# Changing an antibody Fv against a stress responsive protein from Clostridia

The target was a stress responsive protein from Clostridia: MLKHIVLYKLNEEGLKNLDKIKNNFLSMRGKIDGLLSVECGADVLKSERSFDFALVCEFENLESFKAYKTHPVHLPVKEYMHTVVESSKSCDFIE

The starting Fv, numbered sequentially along each chain: VH: EVQLVESGGNLVQPGGSLRLSCEVSGFTFDDFVESWVRQAPGQGLEWLSIIISEKRKNYAESVKDRFTISRPDSKNTLYLQMNSLRAEDTGTYFCARIEFELVTLRHVWGQGTTVTVSS VL: DIQMTQSPSSLSASVGDRVTITCQASQDIDIYLNWYQQKPGKAPKLLIYGAVALHTGVSSKFSGSGSGTHFTLTISSLQPEDIATYYCQQTYSFPYSFGGGTKVEIK

Modelled complex:
Amino acid sequence: MLKHIVLYKLNEEGLKNLDKIKNNFLSMRGKIDGLLSVECGADVLKSERSFDFALVCEFENLESFKAYKTHPVHLPVKEYMHTVVESSKSCDFIE
Amino acid sequence: EVQLVESGGNLVQPGGSLRLSCEVSGFTFDDFVESWVRQAPGQGLEWLSIIISEKRKNYAESVKDRFTISRPDSKNTLYLQMNSLRAEDTGTYFCARIEFELVTLRHVWGQGTTVTVSS
Amino acid sequence: DIQMTQSPSSLSASVGDRVTITCQASQDIDIYLNWYQQKPGKAPKLLIYGAVALHTGVSSKFSGSGSGTHFTLTISSLQPEDIATYYCQQTYSFPYSFGGGTKVEIK
Repeated sequence: MLKHIVLYKLNEEGLKNLDKIKNNFLSMRGKIDGLLSVECGADVLKSERSFDFALVCEFENLESFKAYKTHPVHLPVKEYMHTVVESSKSCDFIE
Repeated sequence: EVQLVESGGNLVQPGGSLRLSCEVSGFTFDDFVESWVRQAPGQGLEWLSIIISEKRKNYAESVKDRFTISRPDSKNTLYLQMNSLRAEDTGTYFCARIEFELVTLRHVWGQGTTVTVSS
Repeated sequence: DIQMTQSPSSLSASVGDRVTITCQASQDIDIYLNWYQQKPGKAPKLLIYGAVALHTGVSSKFSGSGSGTHFTLTISSLQPEDIATYYCQQTYSFPYSFGGGTKVEIK
């Protein structure tokens, strides 16, 4: 089981649209083979080291994760995120 | 269905100004970005400008400081203010709009408006 | 700025031929690449976004592939209605540059 974690720094437009970003990610649930869970949300601590928004997904395996990256359900969400993200960092690990 | 109609293309002398309009109609999504693309006669497409919000805009170097993209609050109209026009600004100007809703993406172009810069 | 090199600049093929057009980016653009079709005298039309995703209403005869710096558009069976100029565009970073275009004709 692979866990995919992304931390986003959002631009001004993204910060105004946190609920839309959340709903976009959650709408992928149940629509992509091998995507086992989608969790996400805006940061609540707002410390100096905090990011603005986090995505946490679980996949059956590395193959499912690779298929997800170009999946037609995921791509519109990825395209929108590209317009509202200043930077991101990710960590992908197997438990 | 979303439709875009450009207007304001005209013949103008070098150094002149024009304002192009792009009117958006039909059923639209709330999250979108809009852009201007031009095409000189017989040439390829050239990206000019994008507006993500009134505070987040970007321009091609060739038009920076001469062109201003805008979309006034709650308007269905996108504008391109073109100042200090040059002969190389001659072409067909297209507006384009990409909309986002959940897992849906829609991308629409207008049919274009022609600008001629000539003495 | 990211340079997009599109090849070939023109091609001529027979009805029913499989046609492949390529686009090369001067740096890694991930999958942020669009393909457009433009028929003479008309506005461009989005075919493919995110390198591989078919835009709604577009025929499945079109397909896209690639990531990073090398991308392809394939027309599975060329027909007269596919006579057009095809453009790639990177949407990774501003300015969102286009390739030079590929003019496709029927022999």

All structures and binding outcomes here were predicted by computation, not measured.

## Trial 1: light-chain Y32F and Y96P

Together, light-chain Y32F and Y96P rendered the binder far less potent in the prediction. Y32, in CDR-L1, had rested against the target's helical residues K78 and H82, while Y96, in CDR-L3, had only grazed H82. The variant could not be placed reliably on the target. Phenylalanine lacks tyrosine's hydroxyl and proline constrains the backbone, so either could have been responsible. The starting design remained the template.

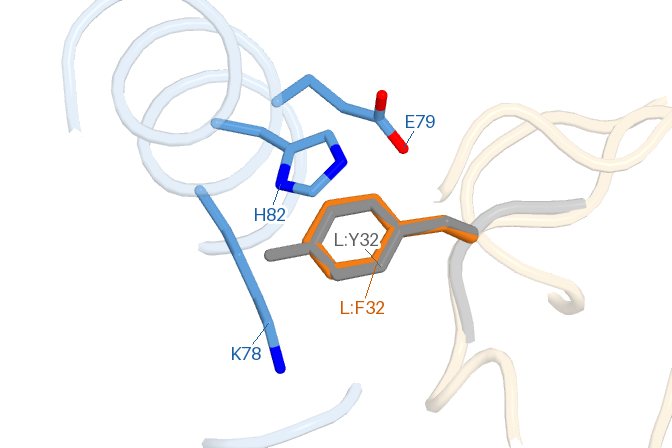
Light-chain Y32F near target K78, E79 and H82, with the old side chain gray, the new one orange and target residues blue. Each close-up shows one of several predicted models, with close polar atoms joined by dashes; the text counts only contacts that most of the models share.

## Trial 2: light-chain Y32L

For the light-chain Y32L variant, the predicted strength of binding shrank sharply, and the change was dropped. No dependable model of the complex emerged. Leucine is hydrophobic but offers neither a flat ring nor a hydroxyl, which suggests that the surface formed by target K78 and H82 needed more than a greasy partner.

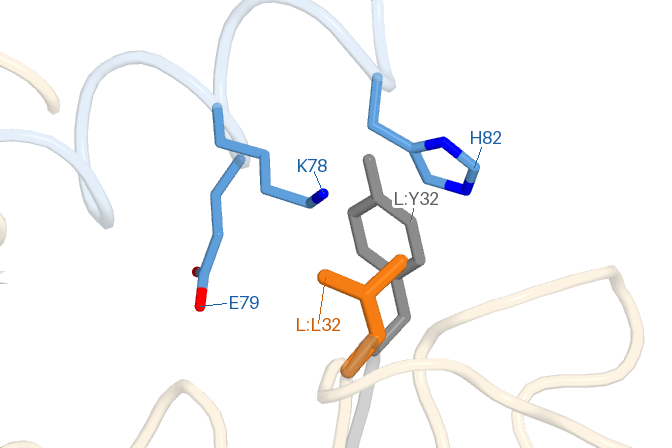
Light-chain Y32L beside target K78, E79 and H82.

## Trial 3: heavy-chain D31N

Relative to the template, heavy-chain D31N probably bound far better. In CDR-H1, D31 had lain against target K20 and Y80 and formed a salt bridge with K20. N31 stayed against both and added hydrogen bonds to target N17 and Y80, while heavy-chain E101 took up a salt bridge with K20.

Asparagine is about the size of aspartate, but its amide can donate hydrogen bonds as well as accept them. The gain plausibly came from making those bonds without leaving the lysine unpaired. This variant became the template.

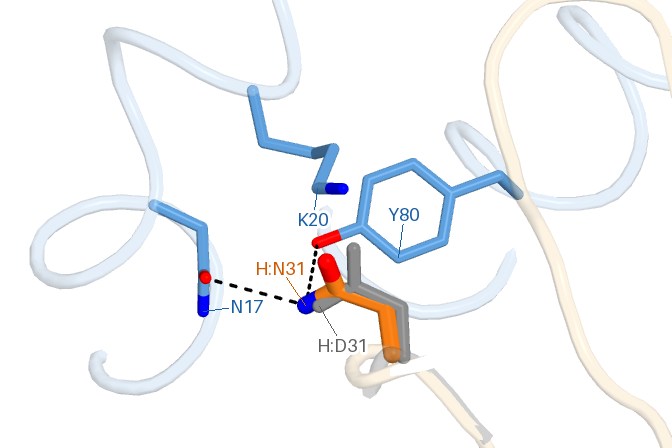
Heavy-chain D31N among target N17, K20 and Y80.

## Trial 4: heavy-chain F100G

When heavy-chain F100G was introduced, predicted binding weakened greatly. The CDR-H3 phenylalanine had nestled against target E79, Y80 and T83, along one stretch of helix. With glycine, the binder's position became uncertain. Removing the ring probably left a gap and may also have loosened the loop. F100 stayed.

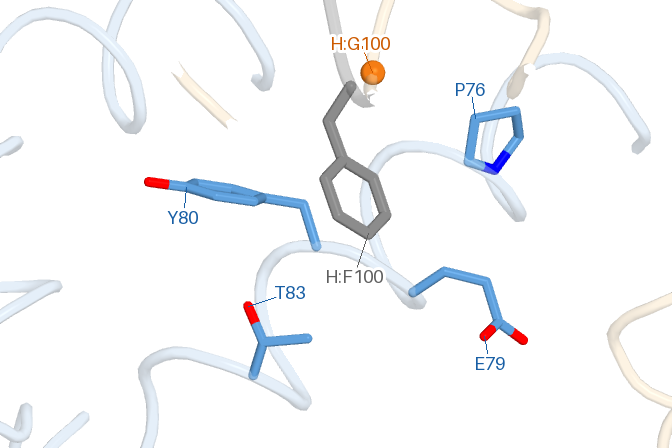
Heavy-chain F100G, laid onto the earlier design's pose, with target P76, E79, Y80 and T83.

## Trial 5: light-chain Y32E

Light-chain Y32E gave what was likely a much poorer binder than the template. Tyrosine's contacts with target K78 and H82 gave way to a complex that could not be modelled with confidence. An acid might seem a natural partner for K78, but light-chain D30 already filled that role, and target E79 lay nearby. As with leucine, losing the tyrosine's broad surface may have been the main cost. The change was discarded.

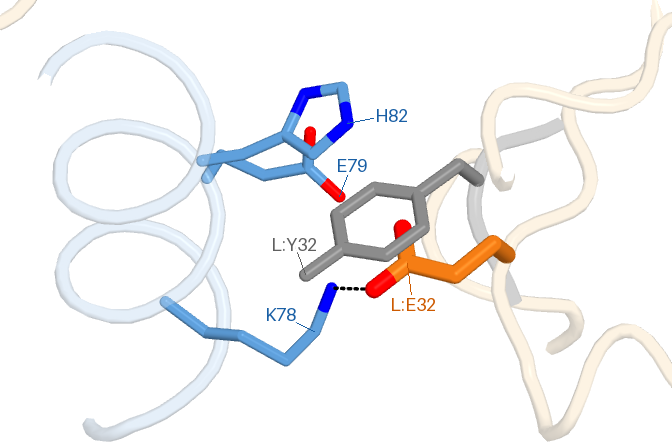
Light-chain Y32E alongside target K78, E79 and H82.

## Trial 6: heavy-chain V103F and light-chain Y49I

Heavy-chain V103F with light-chain Y49I left the binder far less potent, by prediction. V103, in CDR-H3, had fitted against target S27 and V73, and the framework residue Y49 had covered target L75, P76 and E79. No trustworthy binding arrangement was found for the variant. A larger side chain could have crowded the first site, or a smaller one uncovered the second. Neither change was kept.

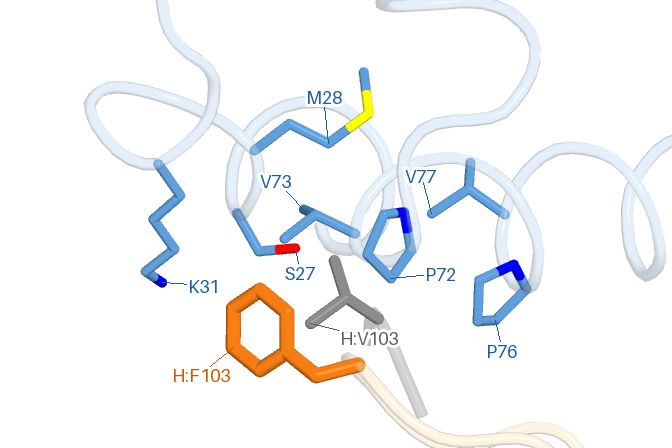
Heavy-chain V103F with target residues including S27, M28, V73 and P76.

## Trial 7: heavy-chain R56N

For the heavy-chain R56N variant, the computed strength of binding persisted at about the same level. In the template, this CDR-H2 arginine leaned on N11, in a target loop, whereas the shorter asparagine only brushed it. Arginine's reach and charge therefore seemed dispensable, at least with another polar residue in its place. The template was unchanged.

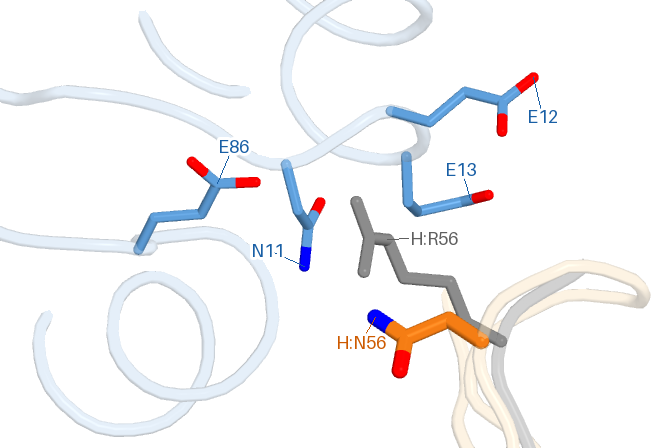
Heavy-chain R56N near target N11, E12 and E13.

## Trial 8: heavy-chain S53N and light-chain A53S

Compared with the template, heavy-chain S53N plus light-chain A53S probably bound far worse. The CDR-H2 serine had scarcely reached target E13, while the CDR-L2 alanine had sat against target L75. The variant's placement was too uncertain to read contacts from. A hydroxyl beside leucine could be unfavorable, as could extra bulk in CDR-H2, but the trial did not separate them. Both were set aside.

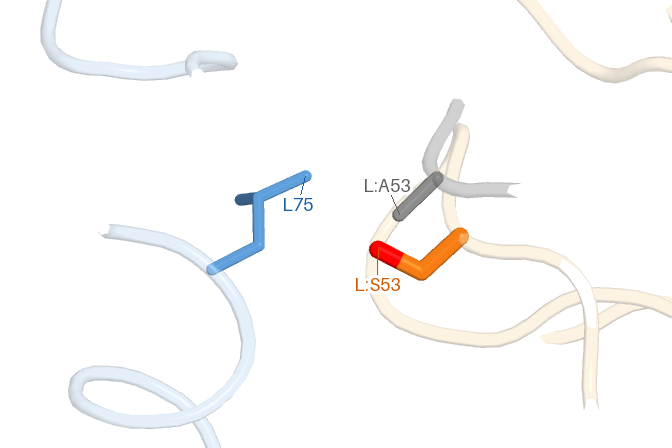
Light-chain A53S next to target L75.

## Trial 9: heavy-chain T104G and light-chain I31F

With heavy-chain T104G and light-chain I31F introduced, modelled binding weakened substantially. Heavy-chain position 104, in CDR-H3, skimmed target P76 both before and after. In CDR-L1, I31 had lain against target K78, but F31 met target T70 instead.

Elsewhere, heavy-chain I52 lost touch with target E13, and heavy-chain E101 lost its salt bridge to K20. Heavy-chain L102 came to rest on target N24 but gave up its backbone hydrogen bond to it. A more flexible loop or the bulky new ring may have shifted the fit. The pair was not carried forward.

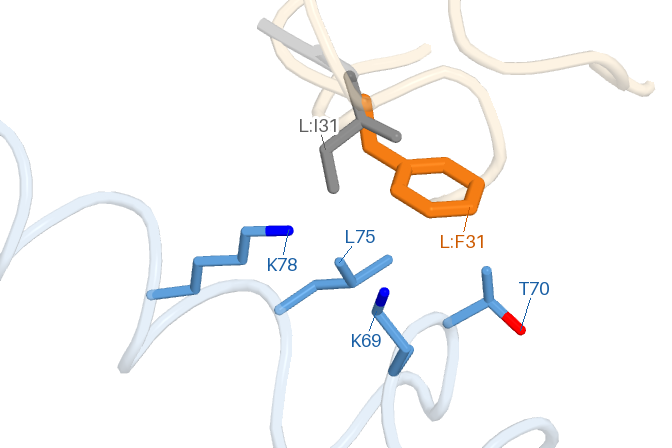
Light-chain I31F with target K69, T70, L75 and K78.

## Trial 10: heavy-chain F100I

Heavy-chain F100I yielded a binder expected to be much poorer than the template. Where phenylalanine had spanned target E79, Y80 and T83, isoleucine produced no convincing complex. Taken with the glycine result, this suggested that the site depended on the ring's size and flat shape, which a branched hydrophobic side chain could not supply. F100 was again retained.

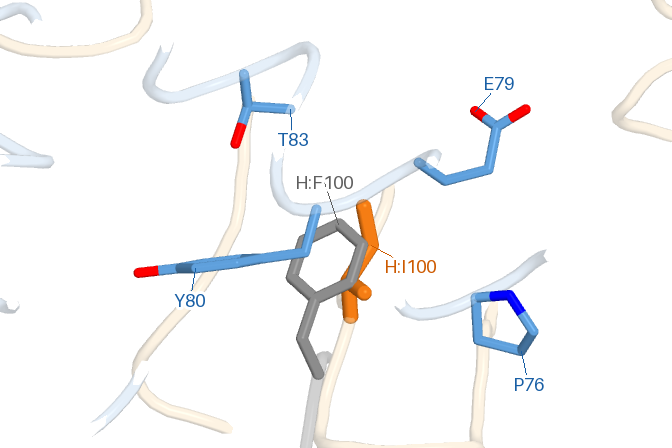
Heavy-chain F100I beside target P76, E79, Y80 and T83.

## Trial 11: heavy-chain V103L and light-chain Y92V

Heavy-chain V103L and light-chain Y92V together made the binder less potent in the model. L103 kept valine's contacts with target S27 and V73 and also reached target K31. In CDR-L3, V92 preserved the hydrogen bond to target H82, which came from the backbone.

However, heavy-chain L105 lost its contact with target P76, and heavy-chain S53 replaced I52 against target E13. The longer leucine may have nudged CDR-H3 aside, though the lost tyrosine could also have mattered. The template stood.

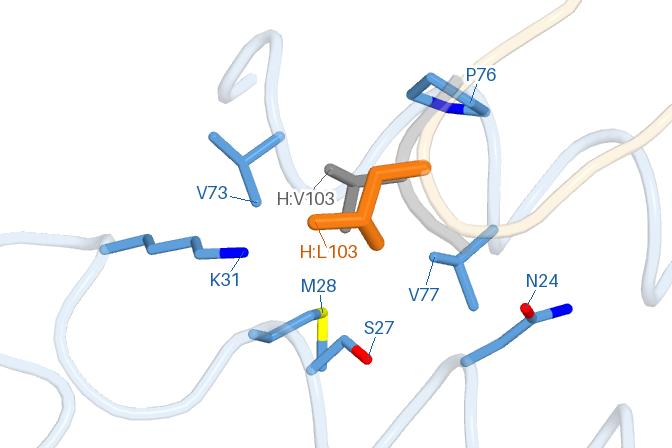
Heavy-chain V103L with target residues including S27, K31, V73 and P76.

## Trial 12: heavy-chain N31D and light-chain F94H

For the variant with heavy-chain N31D and light-chain F94H, predicted binding strength shrank. Aspartate regained the salt bridge with target K20 and still lay against K20 and Y80, but the hydrogen bonds to N17 and Y80 disappeared. Light-chain position 94, in CDR-L3, had no consistent target contact with either residue. Since trial 3 had isolated the opposite heavy-chain change, the reversal was the likelier cause. Neither change was adopted.

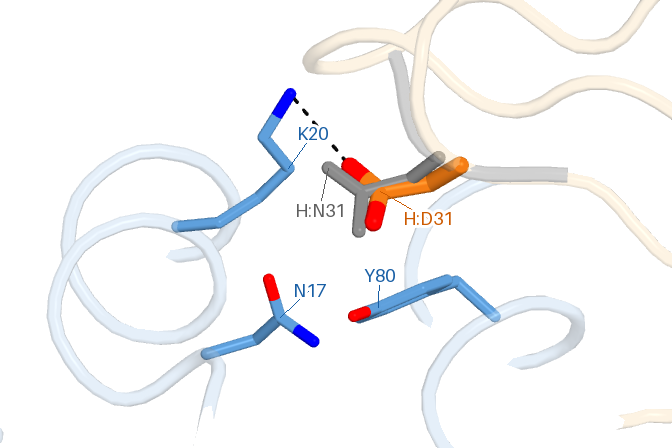
Heavy-chain N31D among target N17, K20 and Y80.

## Trial 13: heavy-chain K55R

Relative to the template, heavy-chain K55R probably bound about the same. The CDR-H2 lysine had only just reached target E12, and arginine formed a salt bridge with it. Meanwhile, heavy-chain I52 slipped away from target E13. The gain and loss may have cancelled, or the bridge may have been worth little, as is common for charge pairs exposed to water. K55 remained.

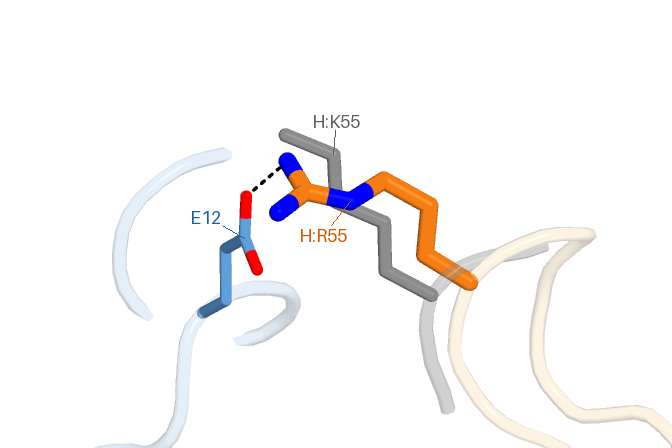
Heavy-chain K55R next to target E12.

## Trial 14: heavy-chain R56I

Once heavy-chain R56I was introduced, predicted binding weakened greatly. Arginine had contacted target N11, but isoleucine ended up against target P76, with the binder in a different orientation. Because asparagine had been tolerated, lost charge alone was an unlikely explanation. A branched, nonpolar residue may have suited this polar neighborhood or the CDR-H2 loop poorly. The change was dropped.

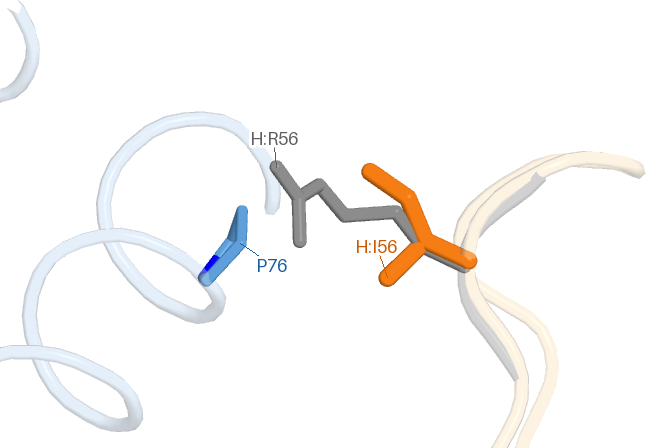
Heavy-chain R56I with target P76, the old binder laid onto the variant's pose.

## Trial 15: light-chain Y49D

With light-chain Y49D, the binder was likely far poorer than the template. Tyrosine had stretched across target L75, P76 and E79, and without it the complex could not be predicted reliably. Aspartate would put a negative charge beside nonpolar residues and a glutamate. Both this variant and the earlier one containing Y49I lacked the ring, consistent with a need for broad aromatic cover. Y49 stayed.

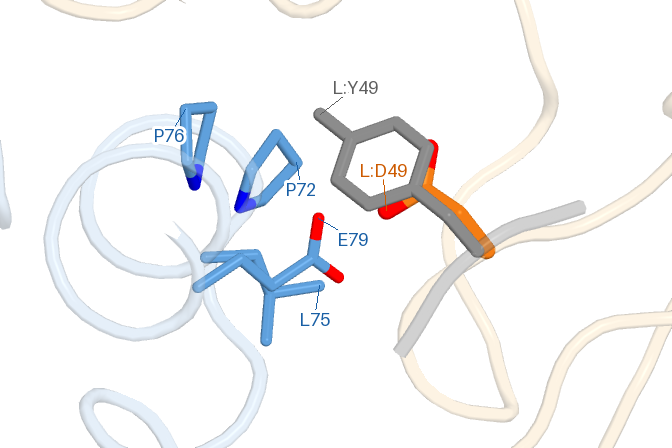
Light-chain Y49D near target P72, L75, P76 and E79.

## Trial 16: heavy-chain E101Y and light-chain I31T

Heavy-chain E101Y and light-chain I31T together rendered the binder more potent in the prediction. In CDR-H3, Y101 gave up glutamate's salt bridge with target K20 and only grazed N24, but heavy-chain D30 now paired with K20. In CDR-L1, T31 formed a hydrogen bond to target K78, where isoleucine had simply rested against it.

Threonine retains isoleucine's branching while adding a hydroxyl, a plausible match for lysine. Neither change was tested alone, so the credit could not be divided. Both entered the template.

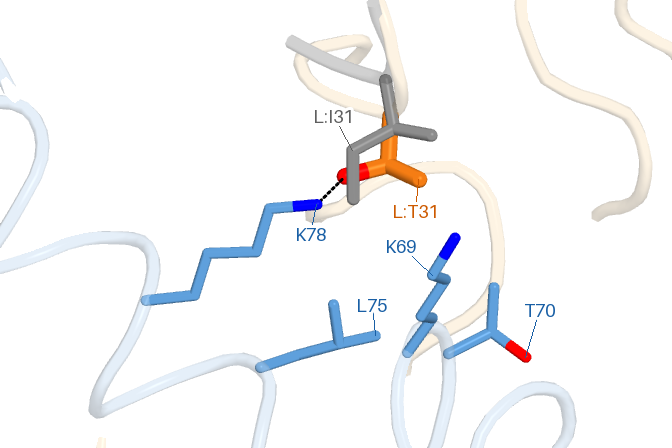
Light-chain I31T with target K69, T70, L75 and K78.

## Trial 17: light-chain F94K

For the light-chain F94K variant, the expected strength of binding held roughly steady. Neither phenylalanine nor lysine made lasting contact with the target from this CDR-L3 position, which probably explains why such different chemistry mattered so little. The template kept F94.

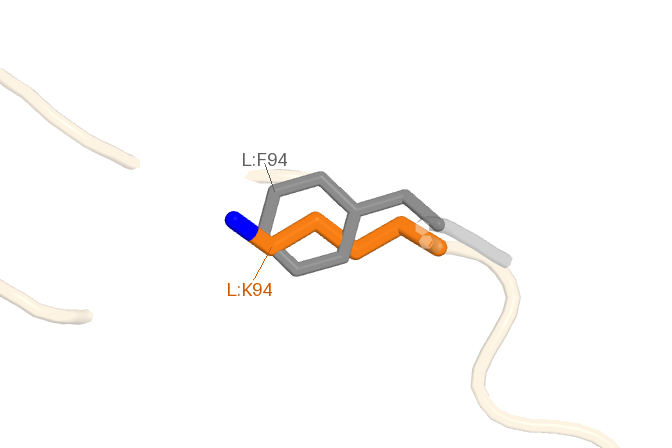
Light-chain F94K, with no target residue close enough to be drawn.

## The final design

The best design overall came from trial 16 and carried heavy-chain D31N and E101Y with light-chain I31T. It was predicted to bind far better than the starting Fv, although its modelled interface was only moderately confident.

Its sequence: VH: EVQLVESGGNLVQPGGSLRLSCEVSGFTFDNFVESWVRQAPGQGLEWLSIIISEKRKNYAESVKDRFTISRPDSKNTLYLQMNSLRAEDTGTYFCARIEFYLVTLRHVWGQGTTVTVSS VL: DIQMTQSPSSLSASVGDRVTITCQASQDIDTYLNWYQQKPGKAPKLLIYGAVALHTGVSSKFSGSGSGTHFTLTISSLQPEDIATYYCQQTYSFPYSFGGGTKVEIK

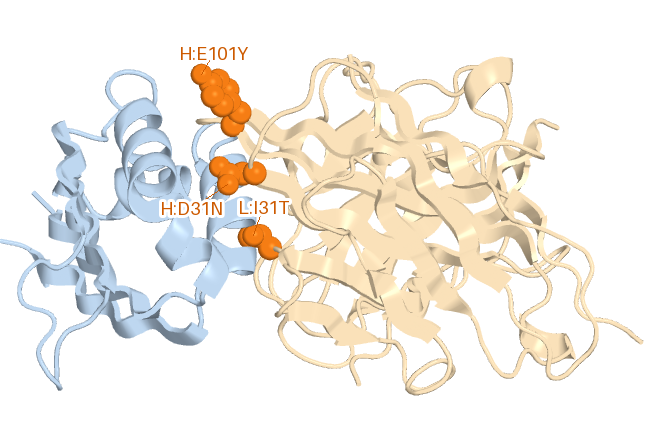
The whole final complex, with the target pale blue, the binder pale orange and side chains that differ from the start as orange spheres.

## What this target wants from a binder

The predictions favored aromatic cover along the target's helical stretch from L75 to T83: heavy-chain F100 against E79, Y80 and T83, light-chain Y32 against K78, E79 and H82, and light-chain Y49 against L75, P76 and E79. Every variant that replaced one of these fared far worse.

Around those rings, they favored compact hydrogen-bonding residues. The clearest case was heavy-chain N31, bonding to target N17 and Y80. Light-chain T31, bonding to K78, had support only together with heavy-chain Y101. Target K20 and K78 also had acidic partners, in heavy-chain D30 and light-chain D30 respectively.

Heavy-chain L102, V103 and L105 supplied aliphatic contacts, and backbone hydrogen bonds ran from heavy-chain L102 to target N24 and from light-chain T91 and Y92 to H82. Enlarging heavy-chain V103, putting a ring at light-chain 31 and making light-chain A53 polar all appeared in poorer designs, though always alongside another change.

There was some latitude at heavy-chain 55, light-chain 94 and heavy-chain 56, where asparagine was tolerated but isoleucine was not. Above all, the predictions argued against giving up an interface ring, whether for a smaller hydrophobic residue or for an acid.